Reshaping a nanobody against a winged helix-turn-helix domain

The surface covered by this nanobody was formed mainly by two helical stretches of a winged helix-turn-helix domain-containing protein from Methylococcaceae, where nonpolar side chains lay among charged ones. All structures and effects described here came from computational prediction, and real binding may differ.

Target sequence: MNKPYQTTAQQREILFSHLLAHHRITTLEARTKLDILHPAGRILELRKDGKNIHTYWTTQETPKGKHRIACYVLLSGGSNE

Starting nanobody: QVQLVESGGGLVQAGGSLRLSCAASGFSSTHYIMGWYRQAPGKEREFVAAITSRRGGTYYADSVKGRFTISRDNAKNTVYLQMNSLKPEDTAVYYCAVHLFGPGRPYGSNDYWGQGTQVTVSS

Structure prediction before any mutation:
Amino acid sequence: MNKPYQTTAQQREILFSHLLAHHRITTLEARTKLDILHPAGRILELRKDGKNIHTYWTTQETPKGKHRIACYVLLSGGSNE
Amino acid sequence: QVQLVESGGGLVQAGGSLRLSCAASGFSSTHYIMGWYRQAPGKEREFVAAITSRRGGTYYADSVKGRFTISRDNAKNTVYLQMNSLKPEDTAVYYCAVHLFGPGRPYGSNDYWGQGTQVTVSS
């Protein structure tokens, strides 16, 4: 019975699939929903590969207080250029 | 080296059906997304549907959900788009695309596009 280990290639595939379907993802969502611990590096790689992904900063409240958290948004190819 | 061969476009009356095919070759990645995009005259290219190389992941734009179905034949690296209940608004050039996700090589030309096939839905 195989439990897949996520390679960086799988993480990019999974992350982009989520963005195609849902248009956005926060760092917290990437960690908790997709098991991607370091989404910022994957997003940089996707962006360098030509994916039109913008980073926005938002505030996430946690039991330890407020923290800045990235939100990654997939933009349509020409609508924001 | 990467080649995408599209087929199945054409002229169809509203309410009709078409099935697009896209055969991909020339890559060896085990991690990829194949999908369909479309572009109508004067509009931006838009996402239609995608299927992942991993088991069972399919994704659709809201405008086509319930009408279009993407499927894959892994043995042939071929992706199909079954388009039912076609509307004049579906008229566009449909592009097959493959998005490759390679280990350790995150950038460069990792997106490949077909030449497009015209779908025209008459009222």
């Amino acid at each position: 019975m195989n439990k897949p280990y996520q390679t960086t290639a799988q993480q990019r595939e999974i992350l982009f699939s989520h963005l195609l379907a849902h248009h956005r993802i926060t760092t917290l969502e990437a960690r908790t929903k997709l098991d991607i611990l370091h989404p910022a590096g994957r997003i940089l790689e996707l962006r360098k590969d030509g994916k039109n992904i913008h980073t926005y900063w938002t505030t996430q409240e946690t039991p330890k207080g407020k923290h800045r958290i990235a939100c990654y948004v997939l933009l349509s190819g020409g609508s924001n250029e | 080296q990467v080649q995408l061969v599209e087929s199945g476009g054409g002229l169809v009356q509203a309410g009709g059906s078409l099935r697009l095919s896209c055969a991909a070759s020339g890559f060896s990645s085990t991690h990829y997304i194949m999908g369909w995009y479309r572009q109508a005259p004067g509009k931006e290219r838009e996402f239609v549907a995608a299927i992942t190389s991993r088991r069972g992941g399919t994704y659709y734009a809201d405008s086509v959900k319930g009408r279009f179905t993407i499927s894959r034949d892994n043995a042939k690296n071929t992706v199909y788009l079954q388009m039912n209940s076609l509307k004049p608004e579906d008229t566009a050039v449909y592009y097959c695309a493959v998005h490759l996700f390679g280990p350790g090589r995150p950038y460069g030309s990792n997106d490949y596009w077909g030449q497009g096939t015209q779908v025209t839905v008459s009222s």

Residues were numbered sequentially along each chain, not by an antibody scheme. The nanobody's CDR1 and CDR2 loops lay along the target helix spanning A9 to A21, while CDR3 reached across to the target's E45, L46, K48, D49 and K51. Each round made swaps in the working design, the best so far, and was compared with it.

The first round, S53→G + F101→R, ranked worse. The binder's S53 had hydrogen-bonded to target E13, and its F101 had lain against target R12, E13, F16 and L46. The variant could not be placed reliably. Losing the hydroxyl may have mattered, as may putting a positive charge near R12 and two nonpolar side chains.

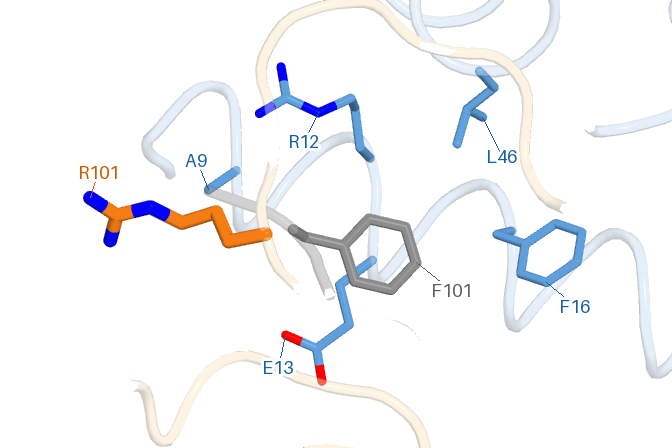
F101→R laid onto the earlier pose near target R12, E13, F16 and L46, with the old side chain gray, the new one orange and target residues blue. In every panel, a dashed line is a polar contact in that particular model; the text goes by what most predictions agree on, which may be fewer bonds.

With F101→H + G108→Q + N110→T, the modelled interface deteriorated sharply. The binder's G108 had only grazed target D49, but N110 had hydrogen-bonded to it. Shorter threonine might not reach that carboxylate, and histidine is more polar than phenylalanine, though no dependable pose emerged to test either idea.

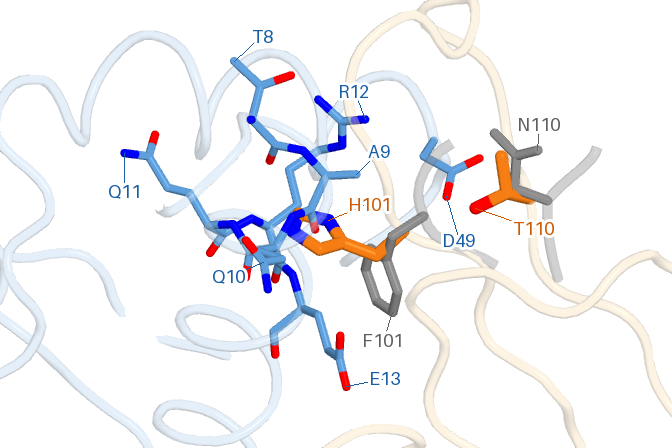
F101→H + N110→T laid onto the earlier pose, with target R12, E13 and D49.

Y59→D + F101→I ranked worse. The binder's Y59 had rested on target S17 and A21, which offer aspartate no complementary charge. Isoleucine kept position 101 nonpolar but lacked a flat ring. The pose was uncertain, and either swap could have been responsible.

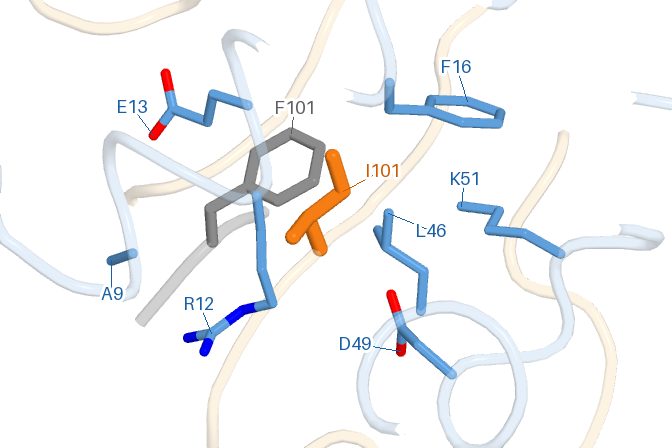
F101→I among target R12, E13, F16 and L46.

F101→Q + Y107→T also ranked worse. Smaller polar groups replaced two binder rings, one beside target F16 and L46 and the other against target K48. Lost packing was a plausible cause, although the complex was again too uncertain to interpret.

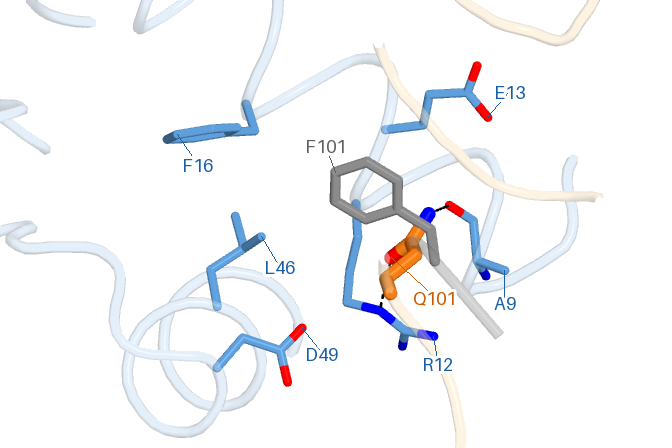
F101→Q with target R12, E13, F16 and L46.

I33→L + G102→D improved the modelled interface greatly and became the working design. The binder's I33 had touched target E13, F16 and S17, whereas leucine kept only S17. Elsewhere, binder F47 gained contact with A21, T52 met E13, and the F101 backbone hydrogen-bonded to R12. D102 only brushed R12, though its negative charge may have suited that neighbour. Together the swaps seemed to seat the binder better.

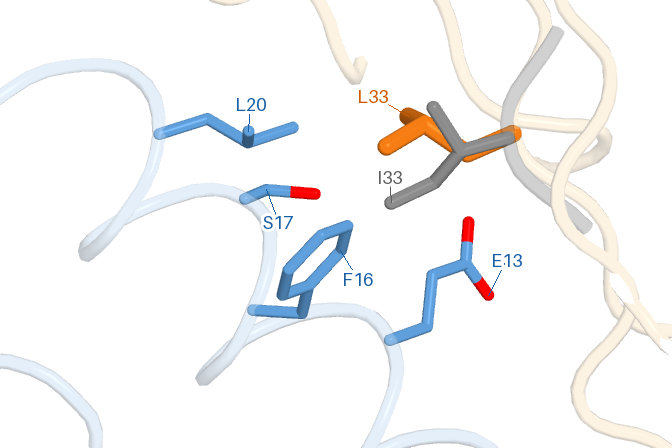
I33→L beside target E13, F16, S17 and L20.

T52→N ranked worse. Both side chains lay against target E13, and binder P103 even gained contact with target A9, so the contacts did not explain the decline.

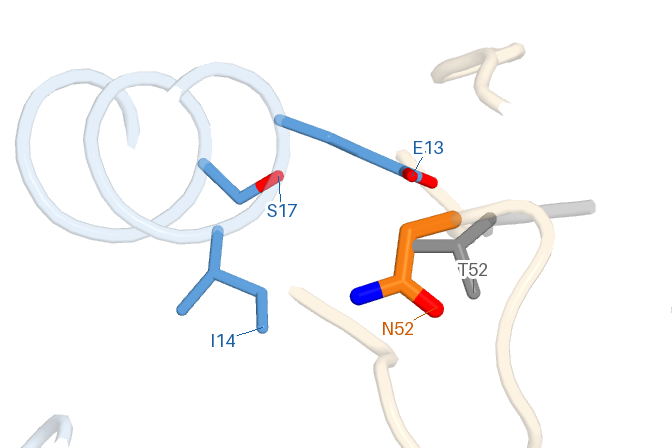
T52→N near target E13, I14 and S17.

T52→N + Y59→T + F101→R ranked far worse and gave no trustworthy pose. Besides repeating a swap that had been unfavourable alone, it removed the binder rings lying on target S17 and against F16 and L46, which probably compounded the loss.

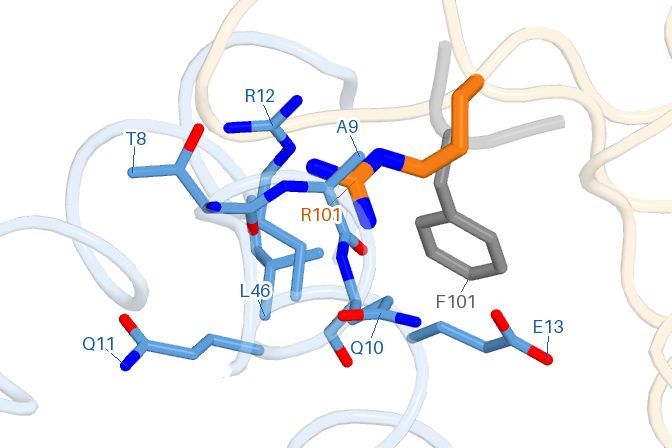
F101→R laid onto the earlier pose, with target R12, E13 and L46.

Y32→N + R54→P + P106→H ranked better and was carried forward. Binder position 32 skimmed target E13 before and after, and position 54 had no consistent contact in either design. H106 lay against target R12 and E45, where proline had merely grazed D49. Binder L33 reached target L20, and R55 formed a salt bridge with E13 and touched I14, while Y107 and G108 lost their contacts with D49. Proline may have steadied CDR2 and positioned R55, but no swap was tested separately.

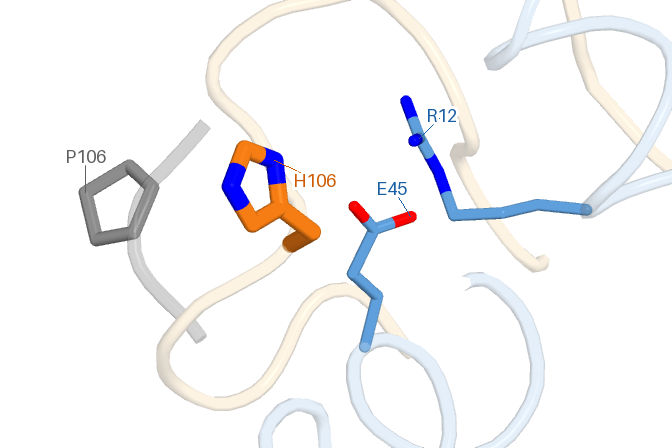
P106→H with target R12 and E45, the old binder laid onto the new pose.

The modelled interface deteriorated markedly with Y107→N + S109→M. The binder's tyrosine had lain along target K48, and its serine had just brushed D49, but neither replacement held a lasting contact. Binder L33 also lost S17 and L20. A ring can cover the hydrocarbon stem of lysine, so its removal may have loosened the wider interface.

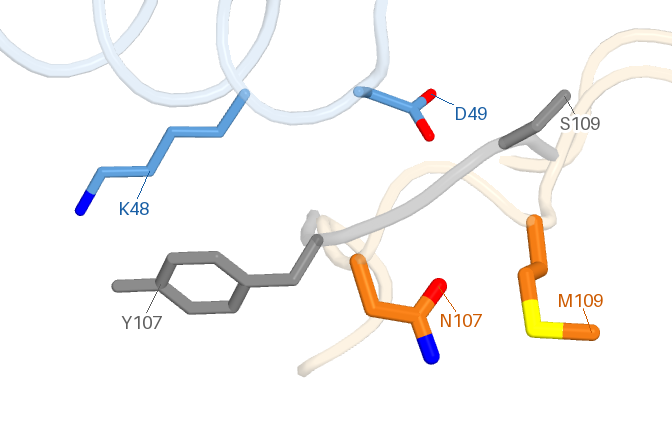
Y107→N + S109→M near target K48 and D49.

L33→K + N110→Y ranked much worse. The binder adopted a different pose, in which K33 met target L74 instead of S17 and L20, and Y110 only grazed R24, without asparagine's hydrogen bonds to D49. A charge beside nonpolar L20 and a bulky ring at D49 could each have disfavoured the earlier arrangement.

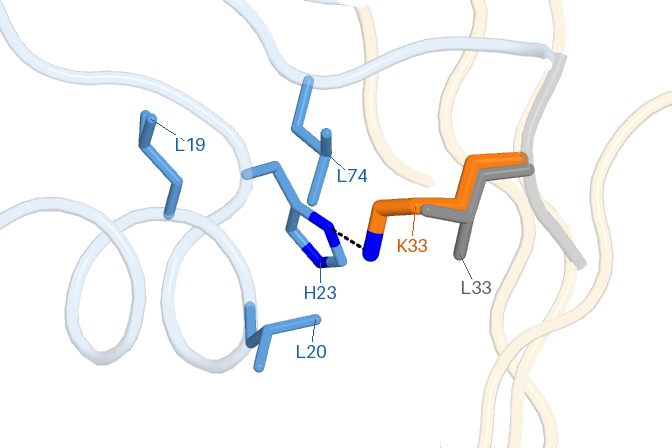
L33→K with target L19, L20, H23 and L74, the old binder laid onto the new pose.

H31→F improved the modelled interface and joined the working design. Phenylalanine covered target A9 and Q10 as histidine had, and its less polar ring probably suited the alanine methyl and glutamine stem better. Binder R55 settled against E13, Y107 returned to D49, and the G108 backbone regained its hydrogen bond there. Binder P103 and H106 lost contact with A9 and E45, respectively.

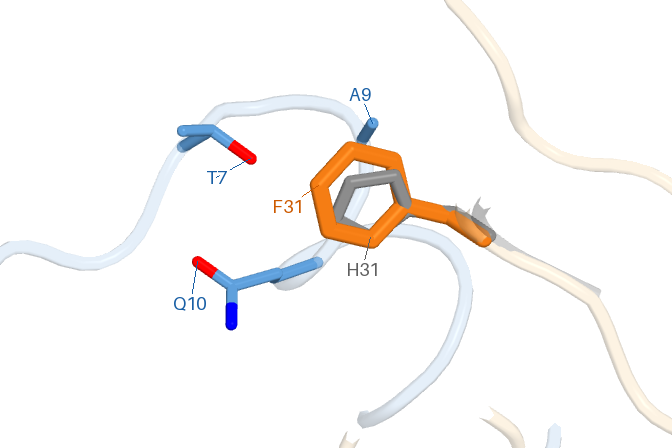
H31→F beside target T7, A9 and Q10.

H99→Q ranked far worse. The binder's histidine had rested on target F16, and with glutamine no reliable pose was found. Since both can form hydrogen bonds, this single swap suggested that the ring's shape and rigidity mattered.

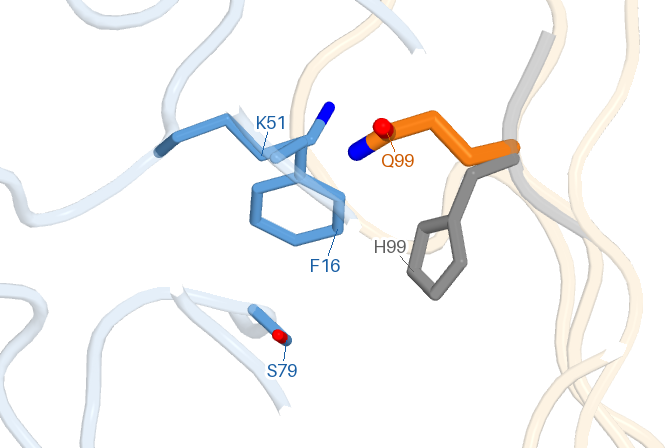
H99→Q laid onto the earlier pose, with target F16, K51 and S79.

T52→L + P103→R caused a large deterioration in the modelled interface. Leucine still touched target E13, while arginine found no stable partner where proline had skimmed A9 and R12. The pose shifted, and binder R55 lost its salt bridge and packing at E13 and I14. Crowding at position 52 or the loss of proline's rigidity might have caused the shift.

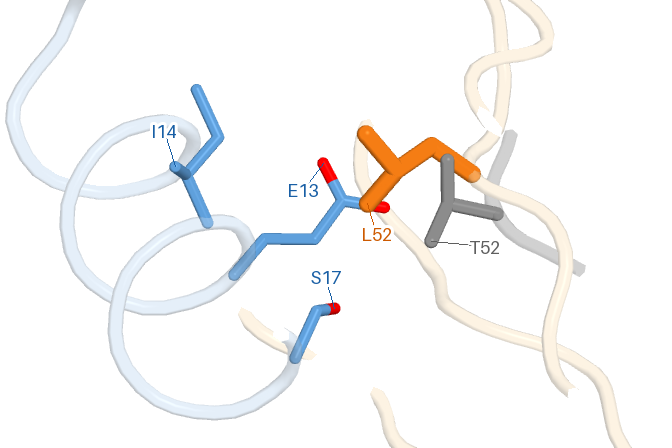
T52→L near target E13, I14 and S17.

R55→Y ranked much worse. The binder's arginine had paired with target E13 and lain against I14, whereas tyrosine only brushed Q10. A new hydrogen bond from the binder's S53 backbone to E13 apparently could not replace a long, positively charged side chain.

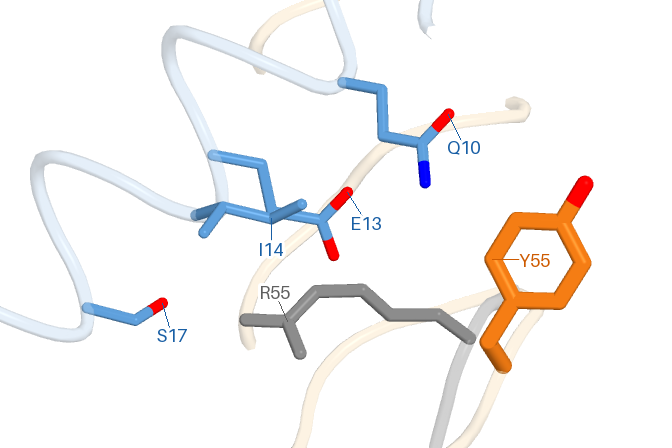
R55→Y with target Q10, E13, I14 and S17.

Under Y59→H + L100→H + D111→N, the modelled interface deteriorated severely, leaving the pose unresolved. The swaps shrank the binder ring on target S17 and A21, changed a leucine that hardly met D49, and neutralized the partner of K51. Removing a negative charge near D49 might have eased repulsion, but any such benefit was outweighed.

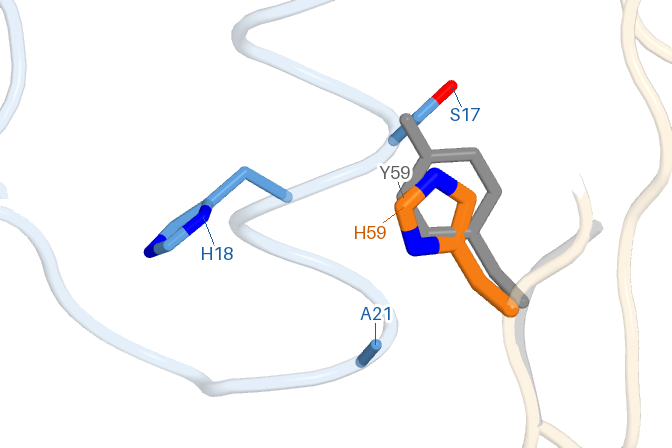
Y59→H laid onto the earlier pose, with target S17, H18 and A21.

S109→K + D111→G ranked far worse. Lysine made no persistent contact, even though the binder's serine had grazed acidic D49, and glycine gave up the salt bridge to target K51. Binder H99 gained contact with K51, but Y107 left K48. As in the preceding round, the lost charge pair was a likely contributor.

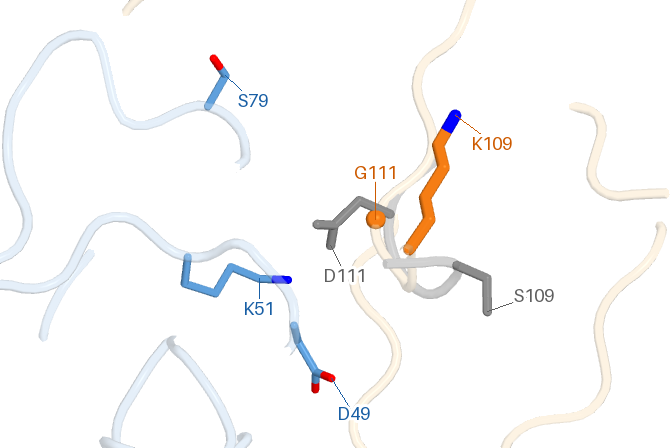
D111→G + S109→K near target D49, K51 and S79.

The best design overall carried H31→F + Y32→N + I33→L + R54→P + G102→D + P106→H. It ranked far better than the start, and its interface was predicted with confidence.

Final nanobody: QVQLVESGGGLVQAGGSLRLSCAASGFSSTFNLMGWYRQAPGKEREFVAAITSPRGGTYYADSVKGRFTISRDNAKNTVYLQMNSLKPEDTAVYYCAVHLFDPGRHYGSNDYWGQGTQVTVSS

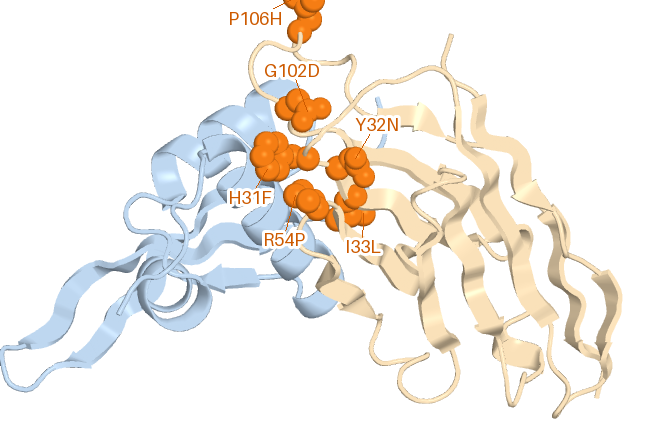
The final complex, with the target pale blue, the binder pale orange and side chains that differ from the start as orange spheres.

For this target, the predictions favoured rings and nonpolar packing bordered by matched charges. Single swaps gave the clearest evidence, supporting binder phenylalanine at 31 over target A9 and Q10, threonine at 52 beside E13, arginine at 55 across E13 and I14, and histidine at 99 against F16.

Combined swaps gave more tentative support to binder L33 and Y59 along target S17, L20 and A21, F101 against F16 and L46, Y107 on K48, N110 hydrogen-bonding to D49, and D111 pairing with K51. The framework's Y37 and F47 also covered L20, and its E44 hydrogen-bonded to S76, but these were never varied. The predictions argued against shrinking the contact rings, placing charges against nonpolar patches, enlarging position 52, or giving up the salt bridges to E13 and K51.